A nanobody against a polyketide synthase subunit

A tyrosine, with an aromatic ring to pack against and a hydroxyl for hydrogen bonding, marks one end of this site on a polyketide synthase subunit from Burkholderia gladioli. The rest is mostly helical, mixing charged and hydrophobic side chains. All structures and outcomes here are computed by a model, and none has been tested experimentally.

The target, possibly a single domain of the subunit: MMQTTLAAVQPDTEKALEIQNWMIAYLVKQSGIDYAEINLDKEFIDYGFDSAAALRMVGDLEDYLERKLSPSLPYEYPTVAQLSRALAVGR

The starting nanobody: DVQLVESGGGLVNPGGSLRLSCAASGRTSIILYMGWFRQAPGKEREFVVAIVDDVPLSDAVSLEGRFTISRDNAKNTVYLQINSLRPEDTAVYYCASVLGLISGRRILESQVNYWGQGTLVTVSS

Backbone model:
């Protein structure tokens, strides 16, 4: 069977997928929820994140991405889908 | 950009066991799920089991628990342990990878982004 579903993945789409995958695993570890319960459009507050949890996630994202991030990002982009895409383009 | 290579297929006696491997290479960081499908002669390809990170994704009743998925520490190779083999398990086993999040505990064939070439398992009758 030939791989016919994948033309070249655009670089910022690829980066967004990498960050998205990291964030999915992070939410599973931090929240203890099943991967089947993750929804890319569900807000972090609905996973039970308070401000301390959001700040910890930003710090862990800084370590993963090896770049400085604004602590306001999870409030500007409050879902995995939104935040991963924003981070992929340099926010 | 992702290549999947299966190995470990072969001829096995009923009741025996076999371990299949699937090595991923290329842009493996974008893969979210890896898993296994199989296609028996004259049948449609069917989902067997998958894994996301280190967590198996399978229906609890799938194949009576005889199939177990795991992966190596580098996360680029997944294994399918097949126990208590039966003649009806004879099939080509395909490794599959999915880039996007799926809802549910199984992968649909249409969701697969990359396929391996397949490895044949034959269980003698």
């Amino acid at each position: 069977m030939m791989q016919t579903t994948l033309a070249a993945v655009q670089p910022d789409t690829e980066k967004a997928l990498e960050i998205q995958n990291w964030m999915i695993a992070y939410l599973v570890k931090q929240s203890g929820i099943d991967y089947a319960e993750i929804n890319l459009d569900k807000e972090f507050i609905d996973y039970g994140f308070d401000s301390a949890a959001a700040l910890r996630m930003v710090g862990d994202l800084e370590d993963y991405l090896e770049r400085k991030l604004s602590p306001s990002l999870p409030y500007e982009y409050p879902t995995v889908a939104q935040l991963s895409r924003a981070l992929a383009v340099g926010r | 950009d992702v290549q999947l290579v299966e190995s470990g297929g072969g001829l096995v006696n009923p009741g025996g066991s076999l371990r299949l491997s699937c090595a991923a290479s290329g842009r493996t960081s974008i893969i979210l799920y890896m898993g296994w499908f199989r296609q028996a002669p004259g049948k449609e390809r069917e989902f067997v089991v998958a894994i996301v990170d280190d967590v198996p994704l399978s229906d609890a009743v799938s194949l009576e628990g005889r199939f177990t998925i795991s992966r190596d520490n580098a996360k680029n190779t997944v294994y399918l342990q097949i126990n208590s083999l039966r003649p009806e398990d004879t099939a080509v086993y395909y490794c599959a990878s999915v880039l996007g999040l799926i809802s549910g505990r199984r992968i649909l064939e249409s969701q697969v982004n990359y396929w391996g070439q397949g490895t044949l398992v034959t269980v003698s009758s």

Numbering is sequential along each chain, not by an antibody scheme. Initially, the binder's CDR1 loop faces the target helix bearing Glu14, Leu17, Glu18 and Asn21. CDR2 lies against the target's tyrosine, Tyr35, while CDR3 reaches its Asp34, Ile38, Leu40 and Leu6. Every substitution is in the binder, and each variant is compared with the parent, the best design so far.

Arg27Gly, in CDR1, scores far below the parent. The arginine packs against the target's Glu14 and forms a salt bridge with it. Glycine can do neither, and the model finds no reliable pose.

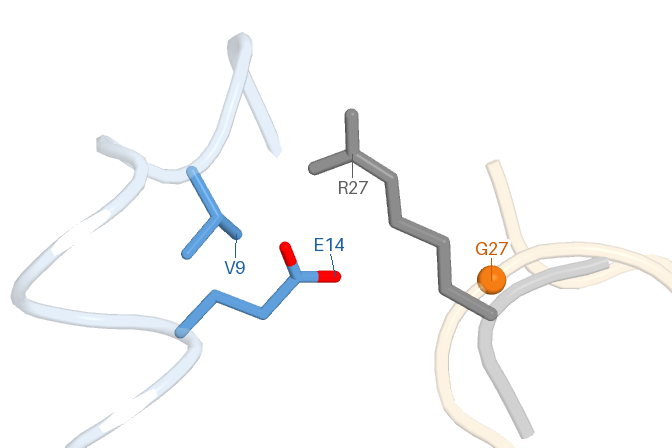
Arg27Gly laid onto the parent's pose near Val9 and Glu14, with the old side chain gray, the new orange and target residues blue. The close-ups each come from a single predicted structure, whose polar contacts are dashed; a bond that most other predictions lack is treated as absent in the text.

Val52Tyr, in CDR2, is predicted to bind much more weakly. Valine rests against the target's Tyr35, whereas the variant has no dependable placement. A rigid aromatic ring may be too bulky here.

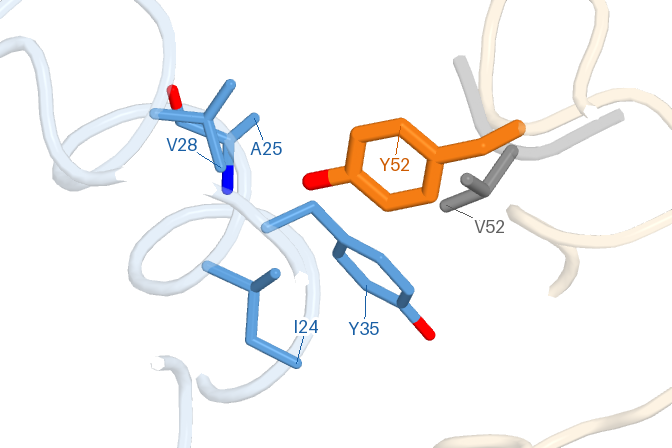
Val52Tyr with the target's Ile24, Ala25, Val28 and Tyr35.

Ile30Lys/Val55Tyr also falls far below the parent. In CDR1, Ile30 packs on the target's Glu14 and Leu17 and hydrogen-bonds through its backbone to Asn21; in CDR2, Val55 touches Tyr35. The pose becomes uncertain, and either the new charge or the added bulk could be responsible.

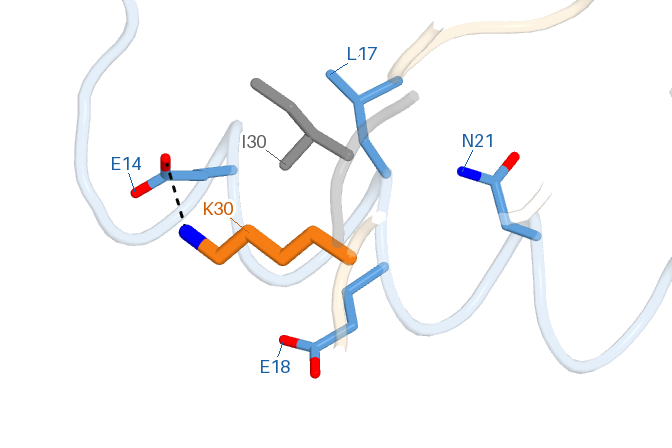
Ile30Lys with the target's Glu14, Leu17, Glu18 and Asn21.

With Ile31Arg/Asp53Asn, predicted binding is much weaker. CDR1's Ile31 only grazes the target's Asn21, and CDR2's Asp53 lies against Tyr35. The variant cannot be placed reliably, and the two effects cannot be separated.

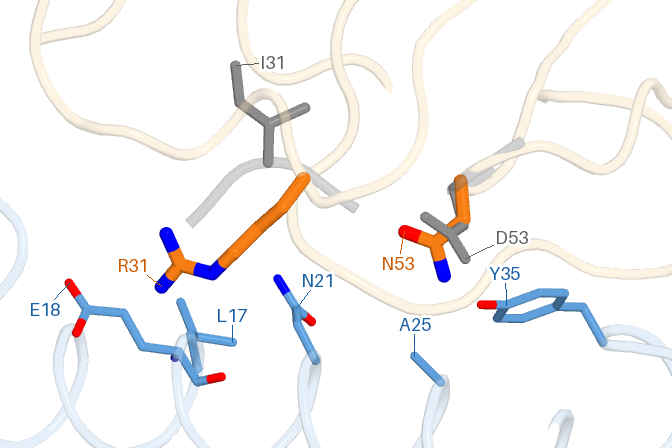
Ile31Arg/Asp53Asn laid onto the parent's pose near the target's Asn21, Ala25 and Tyr35.

Tyr114Ser, in CDR3, scores about level with the parent and is not kept. Serine gives up the tyrosine's packing on the target's Leu6. The binder shifts, bringing its Leu32, Asp53 and Asp54 to the target's Ile24, Ala25 and Lys29, respectively. The Leu6 contact therefore seems replaceable.

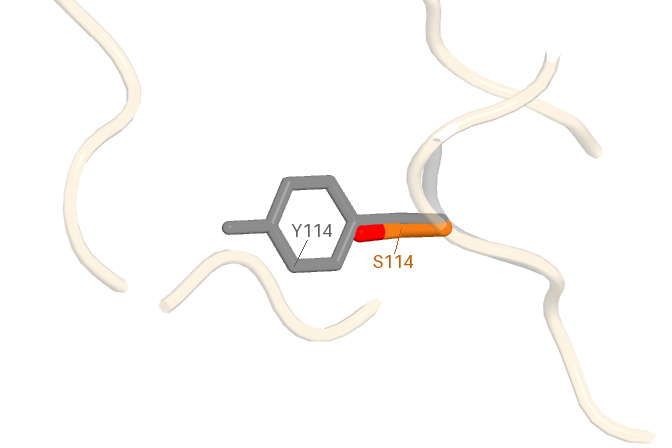
Tyr114Ser, with the old binder laid onto the new pose and no target residue close enough to draw.

Leu99Pro/Tyr114Ile, both in CDR3, scores far below the parent. Leu99 brushes the target's Leu17 and Asn21, and Tyr114 meets Leu6; the variant has no convincing pose. Since position 114 tolerates serine, the likelier cause is proline, which restricts the backbone and lacks an amide hydrogen, though this is not tested alone.

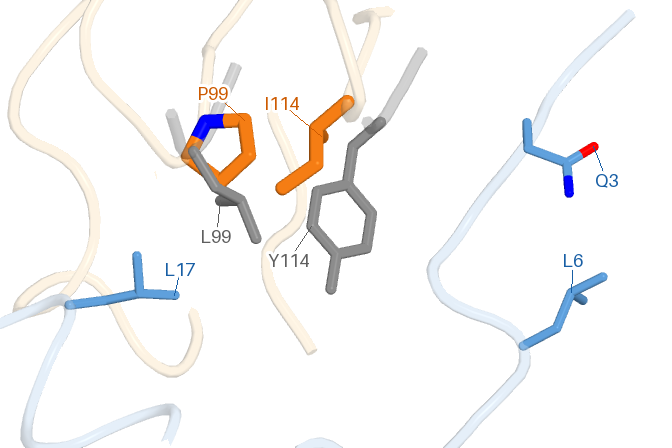
Leu99Pro/Tyr114Ile with the target's Gln3, Leu6 and Leu17.

Arg27Met is predicted to bind far more weakly. Methionine offers a long side chain but cannot form a salt bridge with the target's Glu14, and the placement is unreliable. Together with the glycine result, this suggests that arginine's charged tip matters.

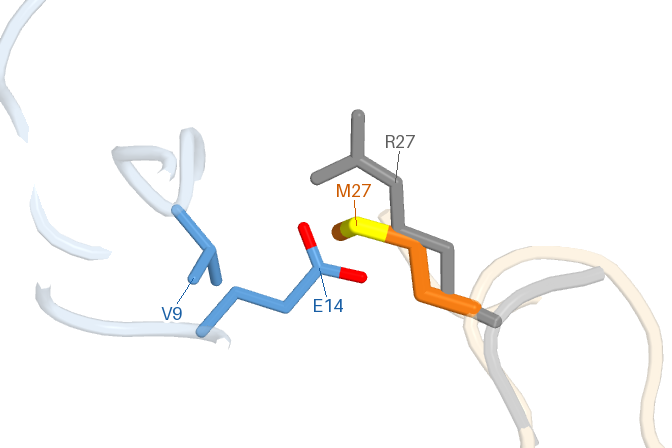
Arg27Met with the target's Val9 and Glu14.

Val52Leu is predicted to bind much more tightly and becomes the parent. Where valine touches the target's Tyr35, leucine packs on Ile24 and Ala25 in a shifted pose. The binder's Leu32 gains Ile24, its Asp53 gains Ala25, and its Asp54 forms a salt bridge with Lys29. Those three contacts also appear with Tyr114Ser, without benefit, so leucine's own fit probably matters: it reaches farther than valine without tyrosine's bulk.

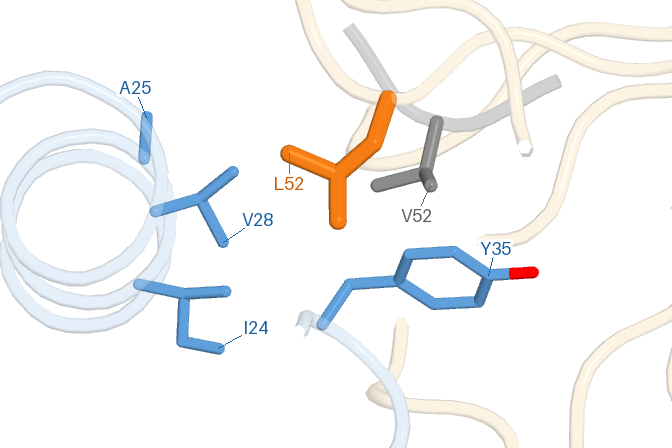
Val52Leu with the target's Ile24, Ala25, Val28 and Tyr35.

Leu101Val/Arg105Tyr, in CDR3, scores far below this new parent. Leu101 covers the target's Ile24, Ile38 and Leu40, but in the shifted pose the shorter valine misses Ile38. Tyrosine at 105 keeps arginine's packing on the target's Tyr35 while losing the Asp34 salt bridge, the backbone hydrogen bond to Tyr35 and the Ala36 contact. Both losses may contribute.

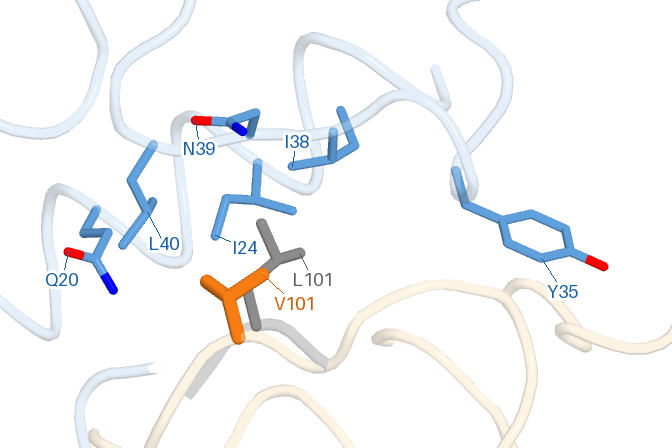
Leu101Val with the target's Ile24, Tyr35, Ile38 and Leu40.

For Asp54Gly/Ser58Asn, in CDR2, the prediction is weaker binding. Glycine removes the salt bridge to the target's Lys29, while position 58 only skims Tyr35 before and after. The binder's Arg105 also loses Ala36 and trades its backbone hydrogen bond to Tyr35 for another hydrogen bond to that residue. The missing charge pair is a plausible cause, but is not isolated.

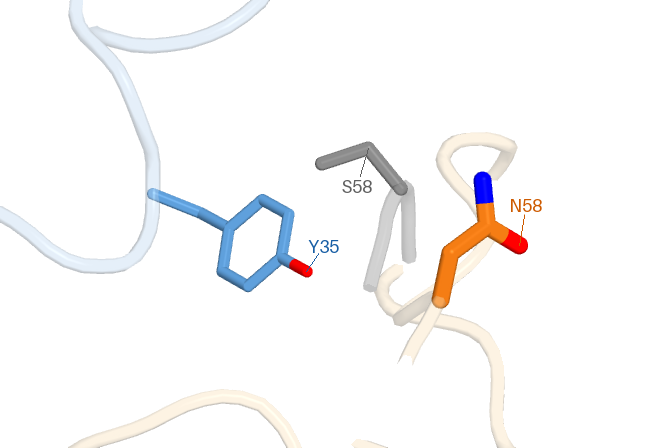
Ser58Asn with the target's Tyr35.

Ser29Asp, in CDR1, lands far below the parent. Serine packs against and hydrogen-bonds to the target's Glu18. Aspartate brings a negative charge toward that glutamate, and repulsion may explain why no dependable pose emerges.

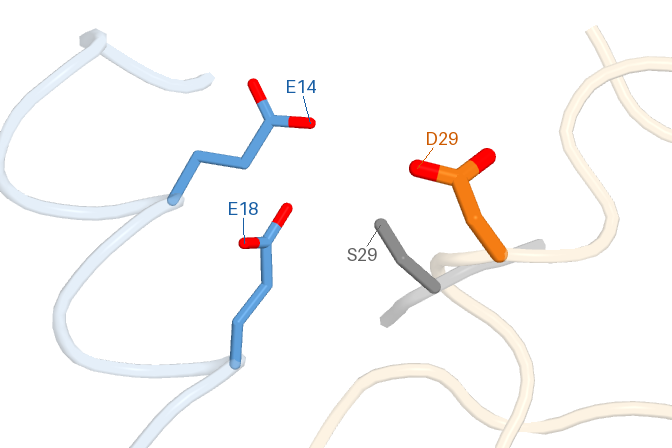
Ser29Asp with the target's Glu14 and Glu18.

Ile31Thr is predicted to bind much more weakly. Isoleucine's faint contact with the target's Asn21 disappears and the binder moves. Its Ile30 gains Glu18 but loses the backbone hydrogen bond to Asn21, and Ser29 stops packing on Glu18. Its Leu32 trades Ile24 for Trp22, and Leu52 picks up Tyr35. Ile31 may help by holding CDR1 in shape.

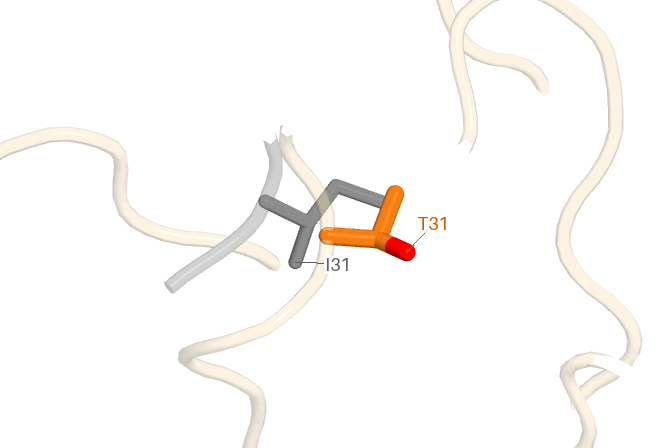
Ile31Thr, with the old binder laid onto the new pose and no target residue within drawing range.

Leu101Tyr scores below the parent. Tyrosine keeps the packing on the target's Ile24, Ile38 and Leu40 and adds a hydrogen bond to the Ile38 backbone. However, the binder's Arg105 loses its backbone hydrogen bond to Tyr35, so the larger ring may unsettle the neighboring loop residues.

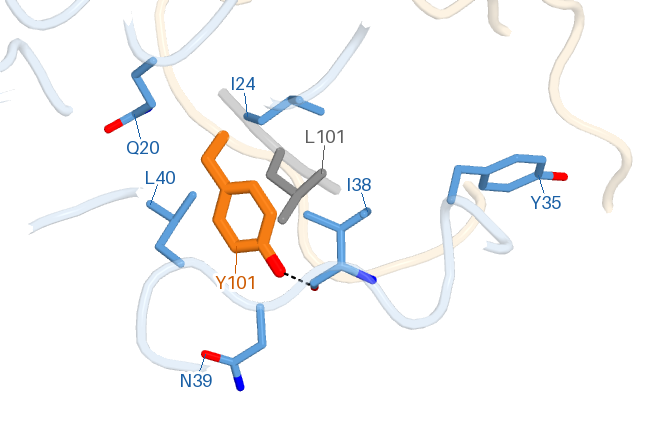
Leu101Tyr with the target's Ile24, Tyr35, Ile38 and Leu40.

Ile31Lys scores far below the parent and yields no reliable pose. Losing a light touch on the target's Asn21 hardly explains this. Like the arginine and threonine variants, it fits the idea that CDR1 needs a hydrophobic support here.

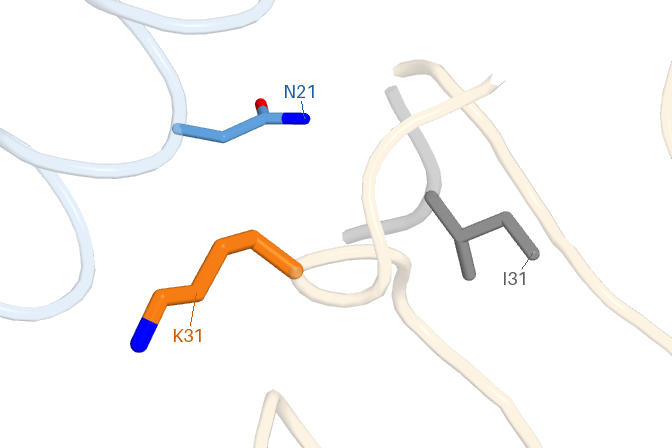
Ile31Lys laid onto the parent's pose near the target's Asn21.

Leu32Gln, in CDR1, greatly weakens predicted binding. Leucine packs on the target's Asn21 and Ile24, while the glutamine variant cannot be placed with confidence. A polar amide is probably a poor partner for Ile24's hydrocarbon surface.

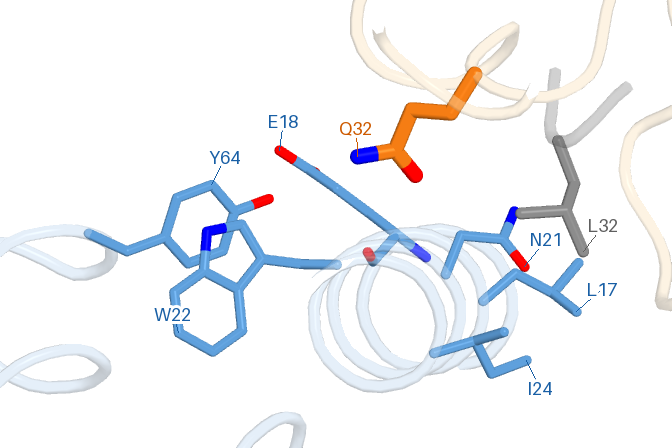
Leu32Gln with the target's Leu17, Asn21, Trp22 and Ile24.

Gly100Arg/Leu108Asp, in CDR3, is predicted to bind more tightly and becomes the parent. Neither original residue holds a steady contact; afterward, Arg100 just brushes the target's Leu17 and Asp108 still has no lasting partner. The binder's Arg27, Ile30 and Asp54 gain packing on Glu14, Glu18 and Lys29, respectively, while Ser29 loses its hydrogen bond to Glu18. These contacts do not clearly explain the gain, and neither substitution can be credited alone.

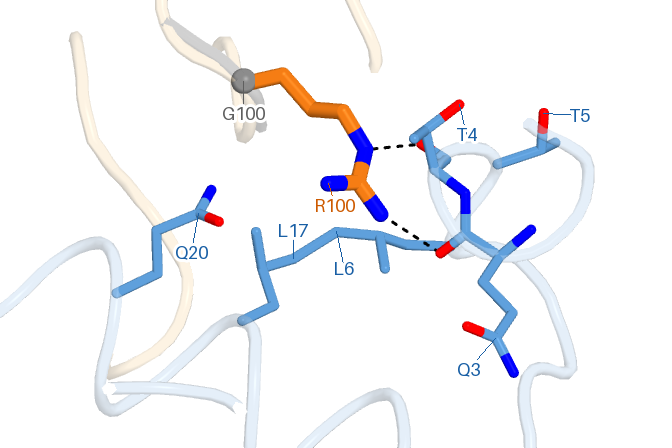
Gly100Arg with the target's Leu6, Leu17 and Gln20.

Asp54Glu/Leu101Glu scores far below that parent. The first substitution lengthens the acid paired with the target's Lys29; the second brings a charge to the hydrophobic Ile24, Ile38 and Leu40. No trustworthy pose results. Burying glutamate seems the likelier problem, though the pair leaves this open.

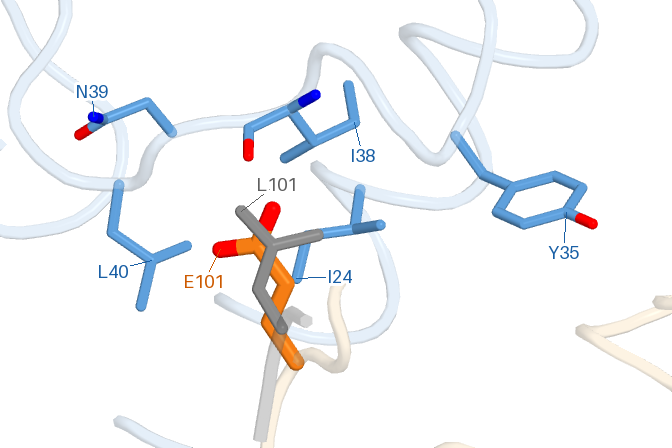
Leu101Glu with the target's Ile24, Tyr35, Ile38 and Leu40.

The best design overall carries Val52Leu/Gly100Arg/Leu108Asp. It has a confidently modelled interface and is predicted to bind much more tightly than the starting nanobody.

Its sequence: DVQLVESGGGLVNPGGSLRLSCAASGRTSIILYMGWFRQAPGKEREFVVAILDDVPLSDAVSLEGRFTISRDNAKNTVYLQINSLRPEDTAVYYCASVLRLISGRRIDESQVNYWGQGTLVTVSS

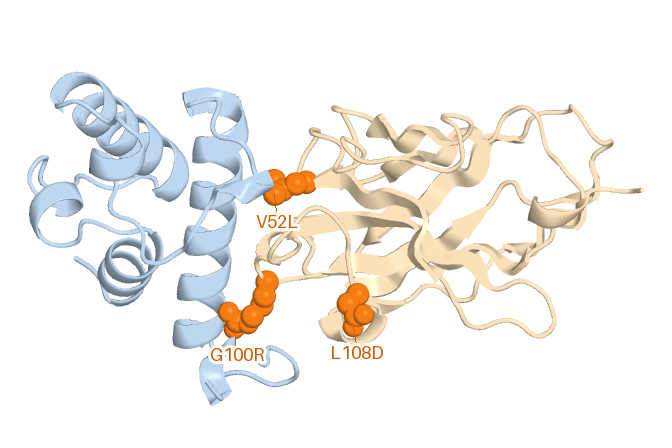
The final complex, with the target pale blue, the binder pale orange and side chains that differ from the start as orange spheres.

The predictions favor a binder with leucines at the center of the site: Leu32 against the target's Asn21 and Ile24, Leu52 against Ala25 and Val28 in the final pose, and Leu101 against Ile24, Ile38 and Leu40. Around these, they favor complementary charges, with the binder's Arg27 facing Glu14, Arg105 facing Asp34, and Asp53 and Asp54 facing Lys29. The final model also has backbone hydrogen bonds from the binder's Ile30 and Leu99 to the target's Asn21, and from Leu57 to Tyr35.

On the binder, the predictions favor keeping Ile31 despite its scant contact, and keeping Arg100 and Asp108 as a pair, whereas Tyr114 appears dispensable. They argue against tyrosine at 52 or 101, an acid at 29, a neutral residue at 27, and polar side chains at 31 or 32. Proline at 99 and glutamate at 101 are also suspect, though each is tested only alongside another substitution.